# Mutations in a minibinder against Holliday junction resolvase

The target is Holliday junction resolvase: MIFIAGNTPSSKNSKRIITITNKKTGKKTTRLINSEVTEKYIKTSKTDWILNKRNFLKMLENKEKPYKIELFFIRDSRRRFDYINAAQIIFDLMQEYDYIEDDDSTNVIPIFKGFEVDKAKAGVEIRVL

The starting binder is: NLKEEELEEFLVKAIEAAADKLTPQELAKLLVSLVETRGFNAPLAVRAYQSAAFLETDPKEKANLKEKVKKAKEIKDREEAEAAAQ

Co-folded model of the target and the binder:
């Protein structure tokens, strides 16, 4: 089992639409960007993703795709959160750090163990069943 | 003492450089050592102590690391409240 510290971003608005104006033409376009909360999580979690990779890859040994990846969320508050949005960030980062090749149905079966509230231990526990 | 962003980048580079040579537990101890010696930053310390506490197998040292998480988090929360109040 591995642990990634920090309350997992779970807002439906983890990505935002912004308008960008081309300074030369005045033309306006729209783009999707991560929210400030999500950007901070991505930056500050880097050390945990690097540190835990060996233990995660060891959990994959002698197992076949699709991998059953169990998530247990430890929340920093009693506020409601969306499991699916939280899991999306986790699987996006697992792809970024080469824990998994892809998060599609041939590679991963996500398993939601559930959650608890503990402000001091906020994070996500990750296991391969 | 480094700015938070510079300290984060330094920690990432140090862990990357050591990742092939050290176990995950040793990497977590290295992270704690760097946070304590290179200029204490409460948000980064909370993370380092949480990761080290999770990996620690000795119950007494694990409890010590959990107490460090609590103290670092109190500092982090106080600093955030002070920033919001200005």
């Amino acid at each position: 089992m591995i642990f990634i510290a920090g309350n997992t971003p779970s807002s439906k608005n983890s990505k935002r639409i912004i308008t960008i104006t081309n300074k030369k033409t005045g033309k306006k376009t729209t783009r999707l960007i991560n929210s400030e909360v999500t950007e901070k999580y991505i930056k500050t979690s880097k050390t945990d993703w690097i540190l835990n990779k060996r233990n995660f890859l060891k959990m994959l040994e002698n197992k076949e795709k699709p991998y059953k990846i169990e998530l247990f969320f430890i929340r920093d508050s009693r506020r409601r959160f969306d499991y699916i949005n939280a899991a999306q960030i986790i699987f996006d980062l697992m792809q970024e750090y080469d824990y998994i090749e892809d998060d599609d149905s041939t590679n991963v079966i996500p398993i939601f163990k559930g959650f608890e509230v503990d402000k001091a231990k906020a994070g996500v526990e990750i296991r391969v069943l | 003492n480094l700015k938070e962003e510079e300290l984060e980048e330094f920690l990432v580079k140090a862990i990357e450089a050591a990742a092939d040579k050290l176990t995950p537990q040793e990497l977590a101890k290295l992270l704690v050592s760097l946070v304590e010696t290179r200029g204490f930053n409460a948000p980064l310390a909370v993370r380092a102590y949480q990761s080290a506490a999770f990996l620690e197998t000795d119950p007494k040292e694990k409890a010590n690391l959990k107490e460090k998480v609590k103290k670092a988090k109190e500092i982090k929360d106080r600093e955030e409240a002070e920033a919001a109040a200005q």

Every structure and binding outcome described here is a computer prediction, not a measurement.

## p.Phe54Ile

Judged against the starting binder, our initial working design, the p.Phe54Ile variant's predicted hold on the target is far looser. Phe54, in the binder's third helix, lies against target Met1, Ile2 and Phe3. The variant has no reliable bound structure, so we must reason from the old contacts: isoleucine is still hydrophobic, but probably cannot cover this surface as a flat ring does.

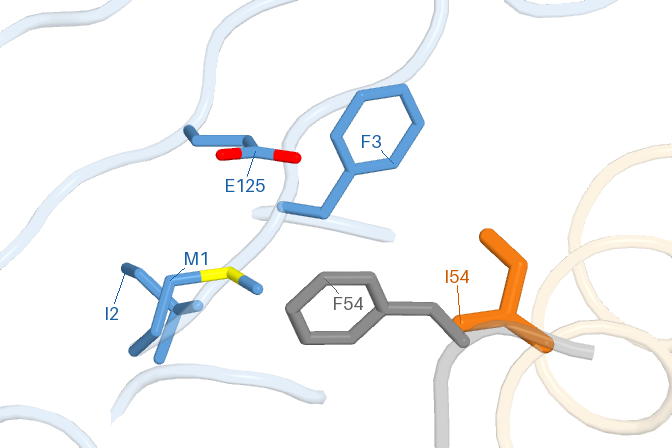
The p.Phe54Ile site, with the old side chain in gray, the new in orange, and target Met1, Ile2, Phe3 and Glu125 in blue. These views use one predicted model apiece and draw its polar contacts as dashes; the discussion ignores those that don't recur across predictions.

## p.Arg47Ser

The binder with p.Arg47Ser is expected to bind far less avidly than the working design. Binder Arg47, in helix 3, hydrogen-bonds to the backbone of target Ala5 and Thr44, rests against Ser45 and forms a salt bridge with Asp48. The variant cannot be placed with confidence. Serine presumably lacks both the reach and the charge to maintain this network.

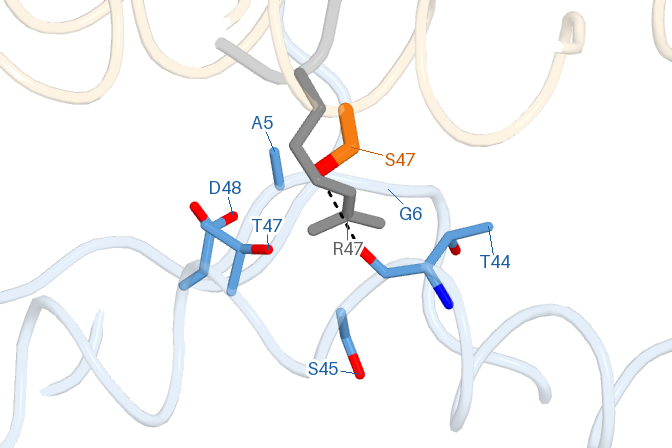
The p.Arg47Ser site with target Ala5, Thr44, Ser45 and Asp48.

## p.Glu8Ala

With p.Glu8Ala, the modelled complex seems much more loosely bound. Glu8, in binder helix 1, only grazes target Thr44, and the variant's position on the target is uncertain. A longer, polar side chain may matter here, but so faint a contact does not explain so large a loss.

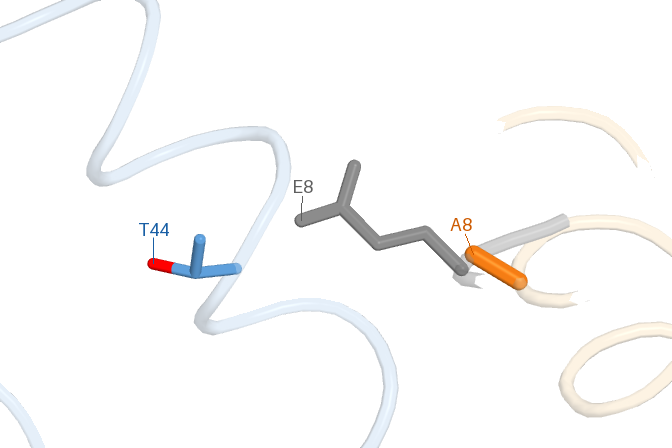
The p.Glu8Ala site beside target Thr44.

## p.Leu27Ala

The p.Leu27Ala variant is predicted to show far weaker binding than the working design. Leu27, in binder helix 2, makes a hydrophobic contact with target Leu51. No dependable arrangement emerges with alanine, whose methyl group probably leaves a gap where the two leucines met.

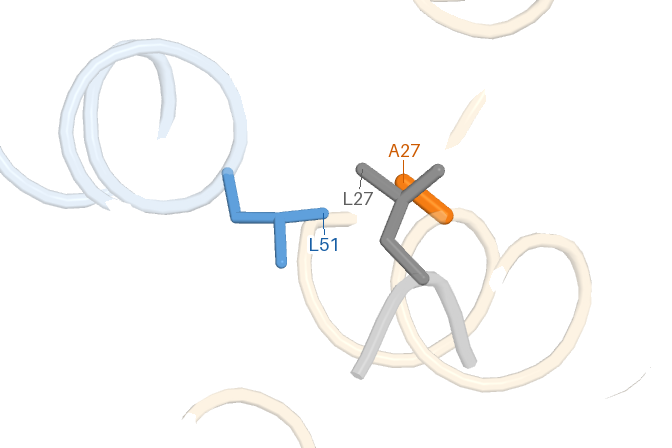
The p.Leu27Ala site beside target Leu51.

## p.Arg47Lys

Compared with the working design, the p.Arg47Lys variant has a far looser computed hold. Lysine keeps the positive charge that complements target Asp48, yet yields no trustworthy complex. Taken with the serine result, this suggests that the site needs arginine's branched guanidinium group, which can pair with an acid while also donating hydrogen bonds to the target backbone.

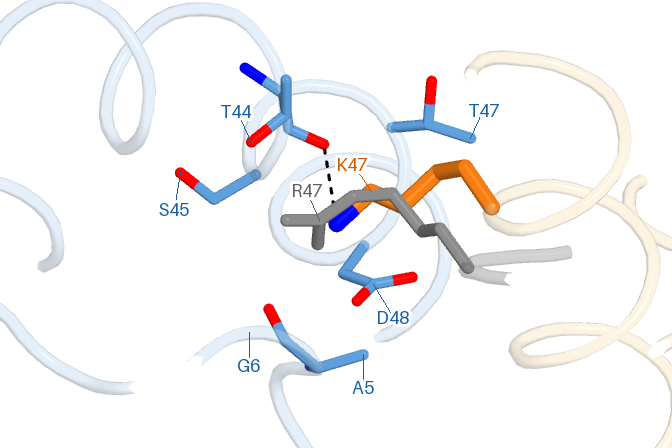
The p.Arg47Lys site with target Ala5, Thr44, Ser45 and Asp48.

## p.Glu16Tyr

The binder with p.Glu16Tyr is predicted to bind much less avidly than the working design. Binder Glu16, in helix 1, leans on target Ile50, a reminder that charged side chains also have carbon atoms to pack with. Tyrosine's rigid ring may fit poorly here, though the variant's placement is too uncertain to tell.

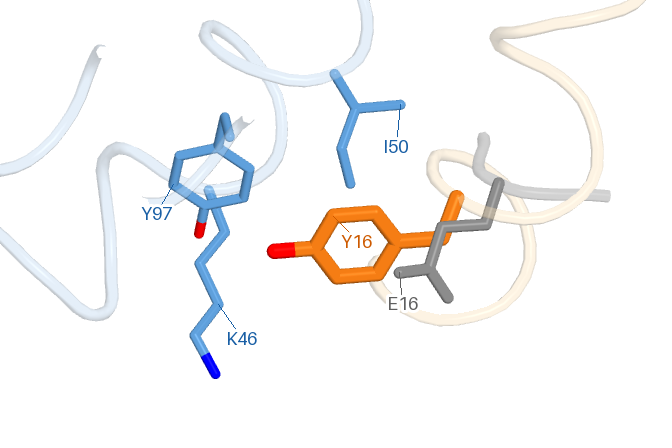
The p.Glu16Tyr variant laid onto the working design's pose, near target Lys46, Ile50 and Tyr97.

## p.Thr23Gln

With p.Thr23Gln, the predicted complex seems about as tightly bound as before. Thr23, in a binder loop, just brushes target Arg54, whereas the longer glutamine hydrogen-bonds to it. The new bond may do little more than replace bonds to water. The working design keeps threonine.

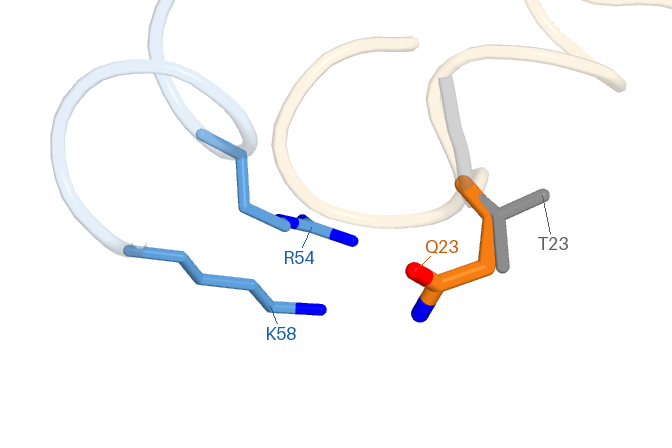
The p.Thr23Gln site with target Arg54 and Lys58.

## p.Phe54Lys

The p.Phe54Lys variant is expected to show much weaker binding than the working design. The binder ring that covers target Met1, Ile2 and Phe3 gives way to a flexible, charged chain, and no clear binding mode remains. As with isoleucine, the likely problem is the loss of a broad aromatic face.

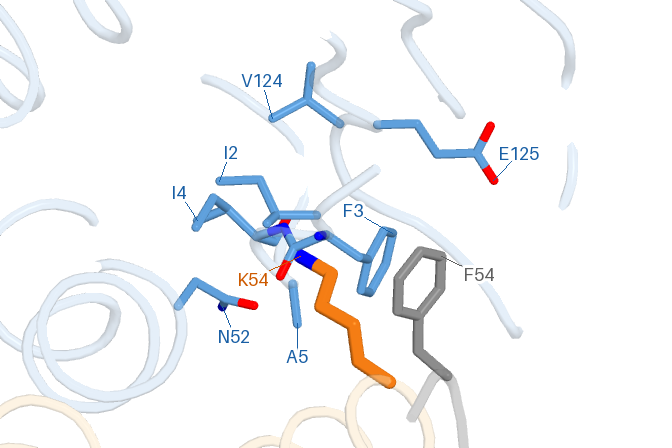
The p.Phe54Lys variant overlaid on the working design's pose, with target residues including Ile2, Phe3 and Glu125.

## p.Leu55Glu

Judged against the working design, the p.Leu55Glu variant's modelled grip is far looser. Leu55, in binder helix 3, joins binder Leu27 against target Leu51. Glutamate's contacts cannot be established, but pressing a carboxylate against a hydrocarbon would plausibly strip away its water and offer nothing in return.

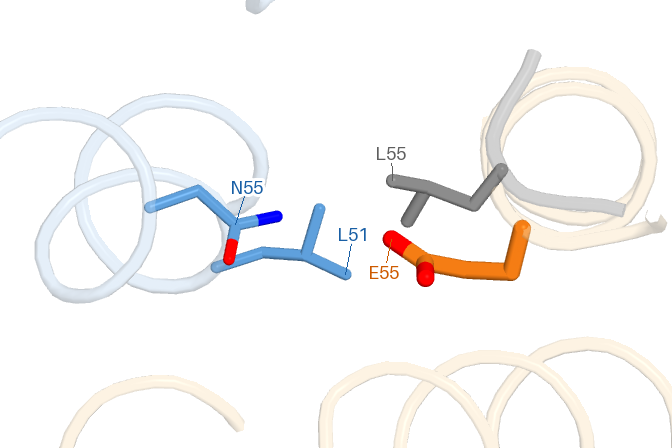
The p.Leu55Glu variant laid onto the working design's pose, near target Leu51 and Asn55.

## p.Ala28Leu

With p.Ala28Leu, the computed complex seems far more loosely bound. Ala28, in binder helix 2, makes only glancing contact with target Leu51. A larger hydrophobic residue could in principle extend that contact, but the variant finds no convincing fit. Leucine may crowd either the interface or the binder's own helices.

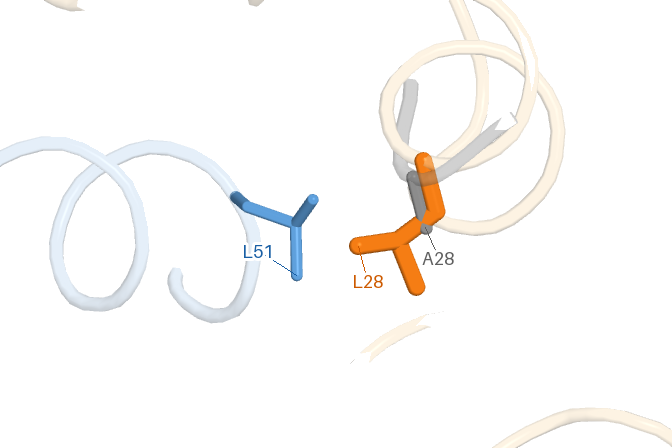
The p.Ala28Leu variant overlaid on the working design's pose, beside target Leu51.

## p.Lys66Glu

The p.Lys66Glu variant is predicted to show stronger binding than the working design, which up to here is still the starting binder. Lys66, in binder helix 4, has no lasting contact with the target, while glutamate lightly touches target Lys121. Binder Lys73 also shifts from packing against target Lys119 to hydrogen-bonding with its backbone.

No salt bridge appears at Glu66, so the benefit may be longer-range: a negative charge replaces a positive one near a lysine-bearing target loop. The mutation is carried forward.

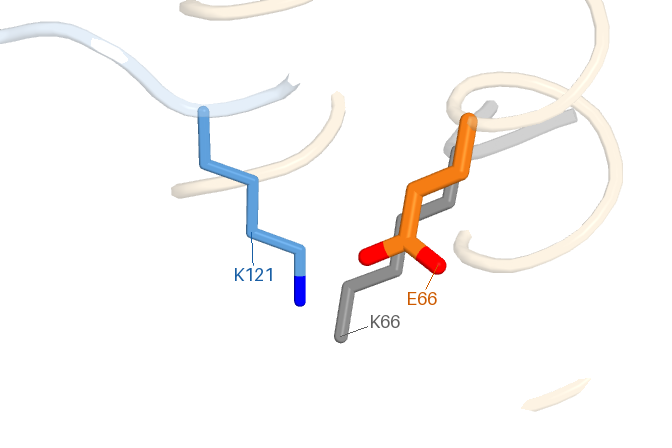
The p.Lys66Glu site beside target Lys121.

## p.Glu16Leu

Against the updated working design, the p.Glu16Leu variant's predicted hold is much looser. Leucine looks like a natural partner for target Ile50, which binder Glu16 touches, yet no credible bound structure results. Both leucine and tyrosine remove a negative charge, so attraction to nearby target Lys46 may matter. The packing contact alone does not explain either loss.

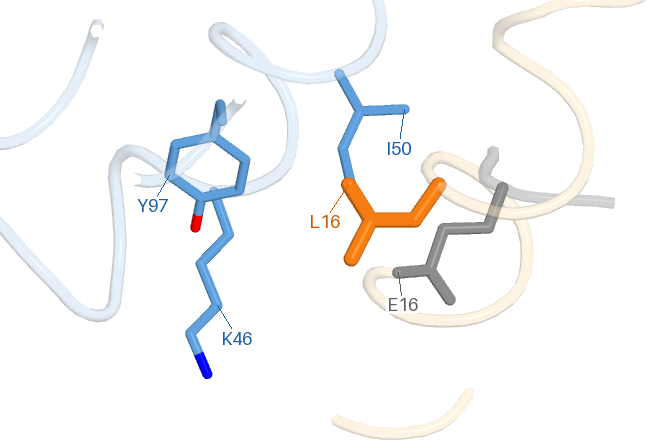
The p.Glu16Leu variant laid onto the working design's pose, near target Lys46, Ile50 and Tyr97.

## p.Gln50Met

The binder with p.Gln50Met is expected to bind more avidly than the working design. Gln50, in binder helix 3, touches target Ala5 and hydrogen-bonds to the backbone of Ala120 and Ala122. Methionine gives up those bonds and nestles among target Phe3, Ala5, Lys121 and Ala122. Broader nonpolar packing apparently outweighs the lost polar contacts, and Met50 joins Glu66 in the working design.

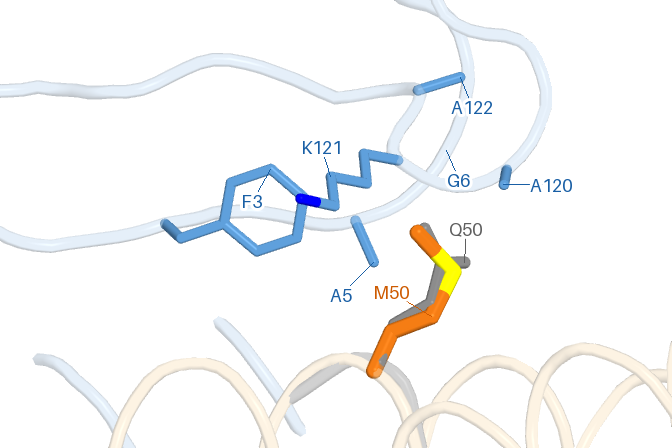
The p.Gln50Met site with target Phe3, Ala5, Ala120, Lys121 and Ala122.

## p.Glu8Asn

With p.Glu8Asn, the modelled complex seems more tightly bound. In the current working design, binder Glu8 rests against target Lys43. Asparagine instead hydrogen-bonds to that residue's backbone and sits against target Thr44. Elsewhere, binder Glu5 gains a salt bridge to target Lys43, and binder Leu44 meets target Thr44.

Unlike glutamate or alanine, asparagine has a side chain that can donate hydrogen bonds, which may help seat helix 1. The working design takes on this mutation.

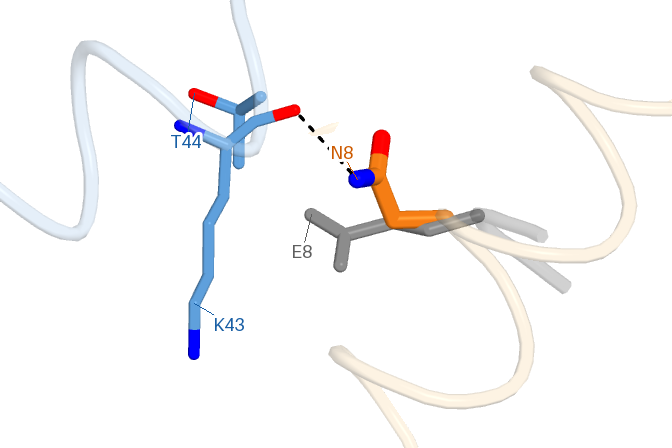
The p.Glu8Asn site with target Lys43 and Thr44.

## p.Pro24Ser

The p.Pro24Ser variant's predicted binding is about on par with the working design's. Pro24, in binder helix 2, lies against target Arg54 and Asn55. Serine touches target Leu51 and hydrogen-bonds to its backbone and to Asn55. Binder Asp20 gains a backbone hydrogen bond to target Arg54, while binder Asn8 loses its packing with target Thr44. The gains and losses seem to cancel, and proline stays.

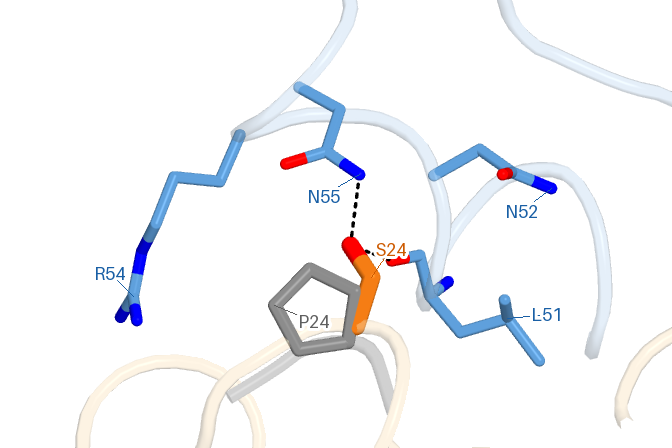
The p.Pro24Ser site with target Leu51, Asn52, Arg54 and Asn55.

## p.Met50Phe

Judged against the working design, the p.Met50Phe variant's computed hold is looser. Phenylalanine retains methionine's contacts with target Phe3 and Lys121 but loses Ala5 and Ala122, and binder Asn8 no longer rests on target Thr44. A rigid ring probably follows this surface less closely than a flexible chain, so methionine is retained.

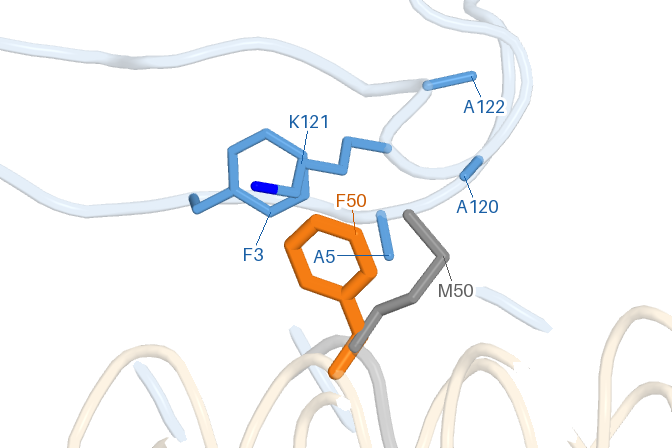
The p.Met50Phe site with target Phe3, Ala5, Lys121 and Ala122.

## p.Asn8His

The binder with p.Asn8His is expected to bind about as avidly as the working design. Histidine preserves the hydrogen bond to the backbone of target Lys43 and the contact with Thr44, supporting the idea that a donor suits this position. It adds packing against Lys43, and binder Ile15 reaches target Thr47, without evident benefit. Asparagine remains.

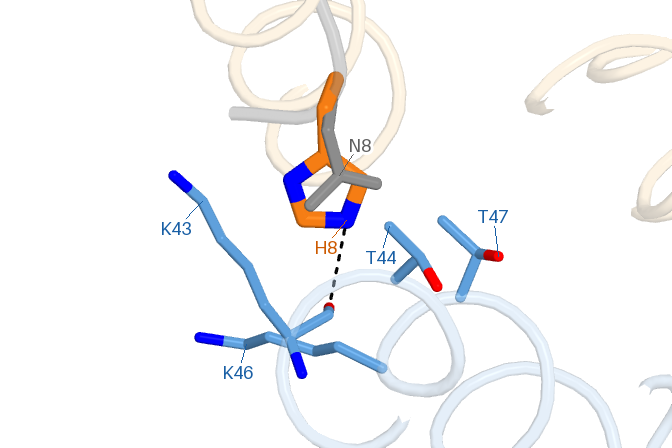
The p.Asn8His site with target Lys43, Thr44, Lys46 and Thr47.

## The resulting design

The best design overall combines p.Glu8Asn, p.Gln50Met and p.Lys66Glu. Its interface is modelled with confidence, and it is predicted to bind far better than the starting binder.

Its sequence is: NLKEEELNEFLVKAIEAAADKLTPQELAKLLVSLVETRGFNAPLAVRAYMSAAFLETDPKEKANLEEKVKKAKEIKDREEAEAAAQ

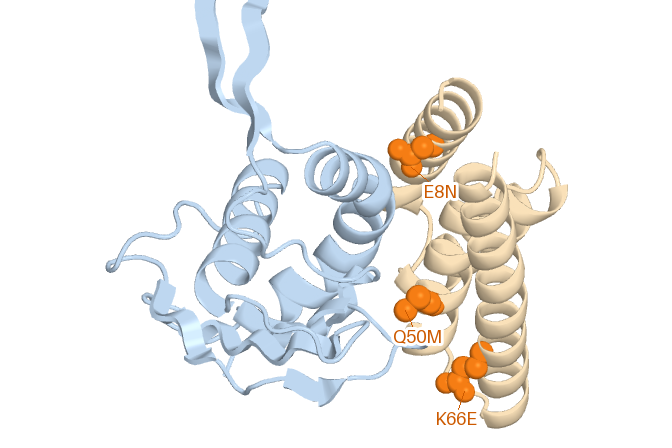
The whole final complex, with the target pale blue, the binder pale orange and the side chains that differ from the start as orange spheres.

## What this target wants from a binder

On binder helix 3, the predictions favor arginine at 47 to link target Asp48 with the backbone of Ala5 and Thr44. They also favor flexible, nonpolar methionine at binder position 50, between the target's first strand and its Lys121 loop, and phenylalanine at 54 to cover the target's N-terminal residues.

Along the target's helical face, they favor leucines at binder positions 27 and 55, although Leu55 is not among the final model's contacts, with small alanine at 28 and glutamate at 16. Binder position 8 does best with a hydrogen-bond donor, asparagine or histidine, for the backbone of target Lys43. Over by target Lys121, an acid is preferred to lysine at binder position 66.

The predictions argue against trimming binder positions 8 or 27 to alanine, enlarging 28, putting an acid at 55, removing the acid at 16 or placing a rigid ring at 50. Keeping only the charge at 47 or only the hydrophobicity at 54 is not enough. Binder positions 23 and 24 tolerate the polar replacements tried, but their extra hydrogen bonds bring no clear gain in predicted binding.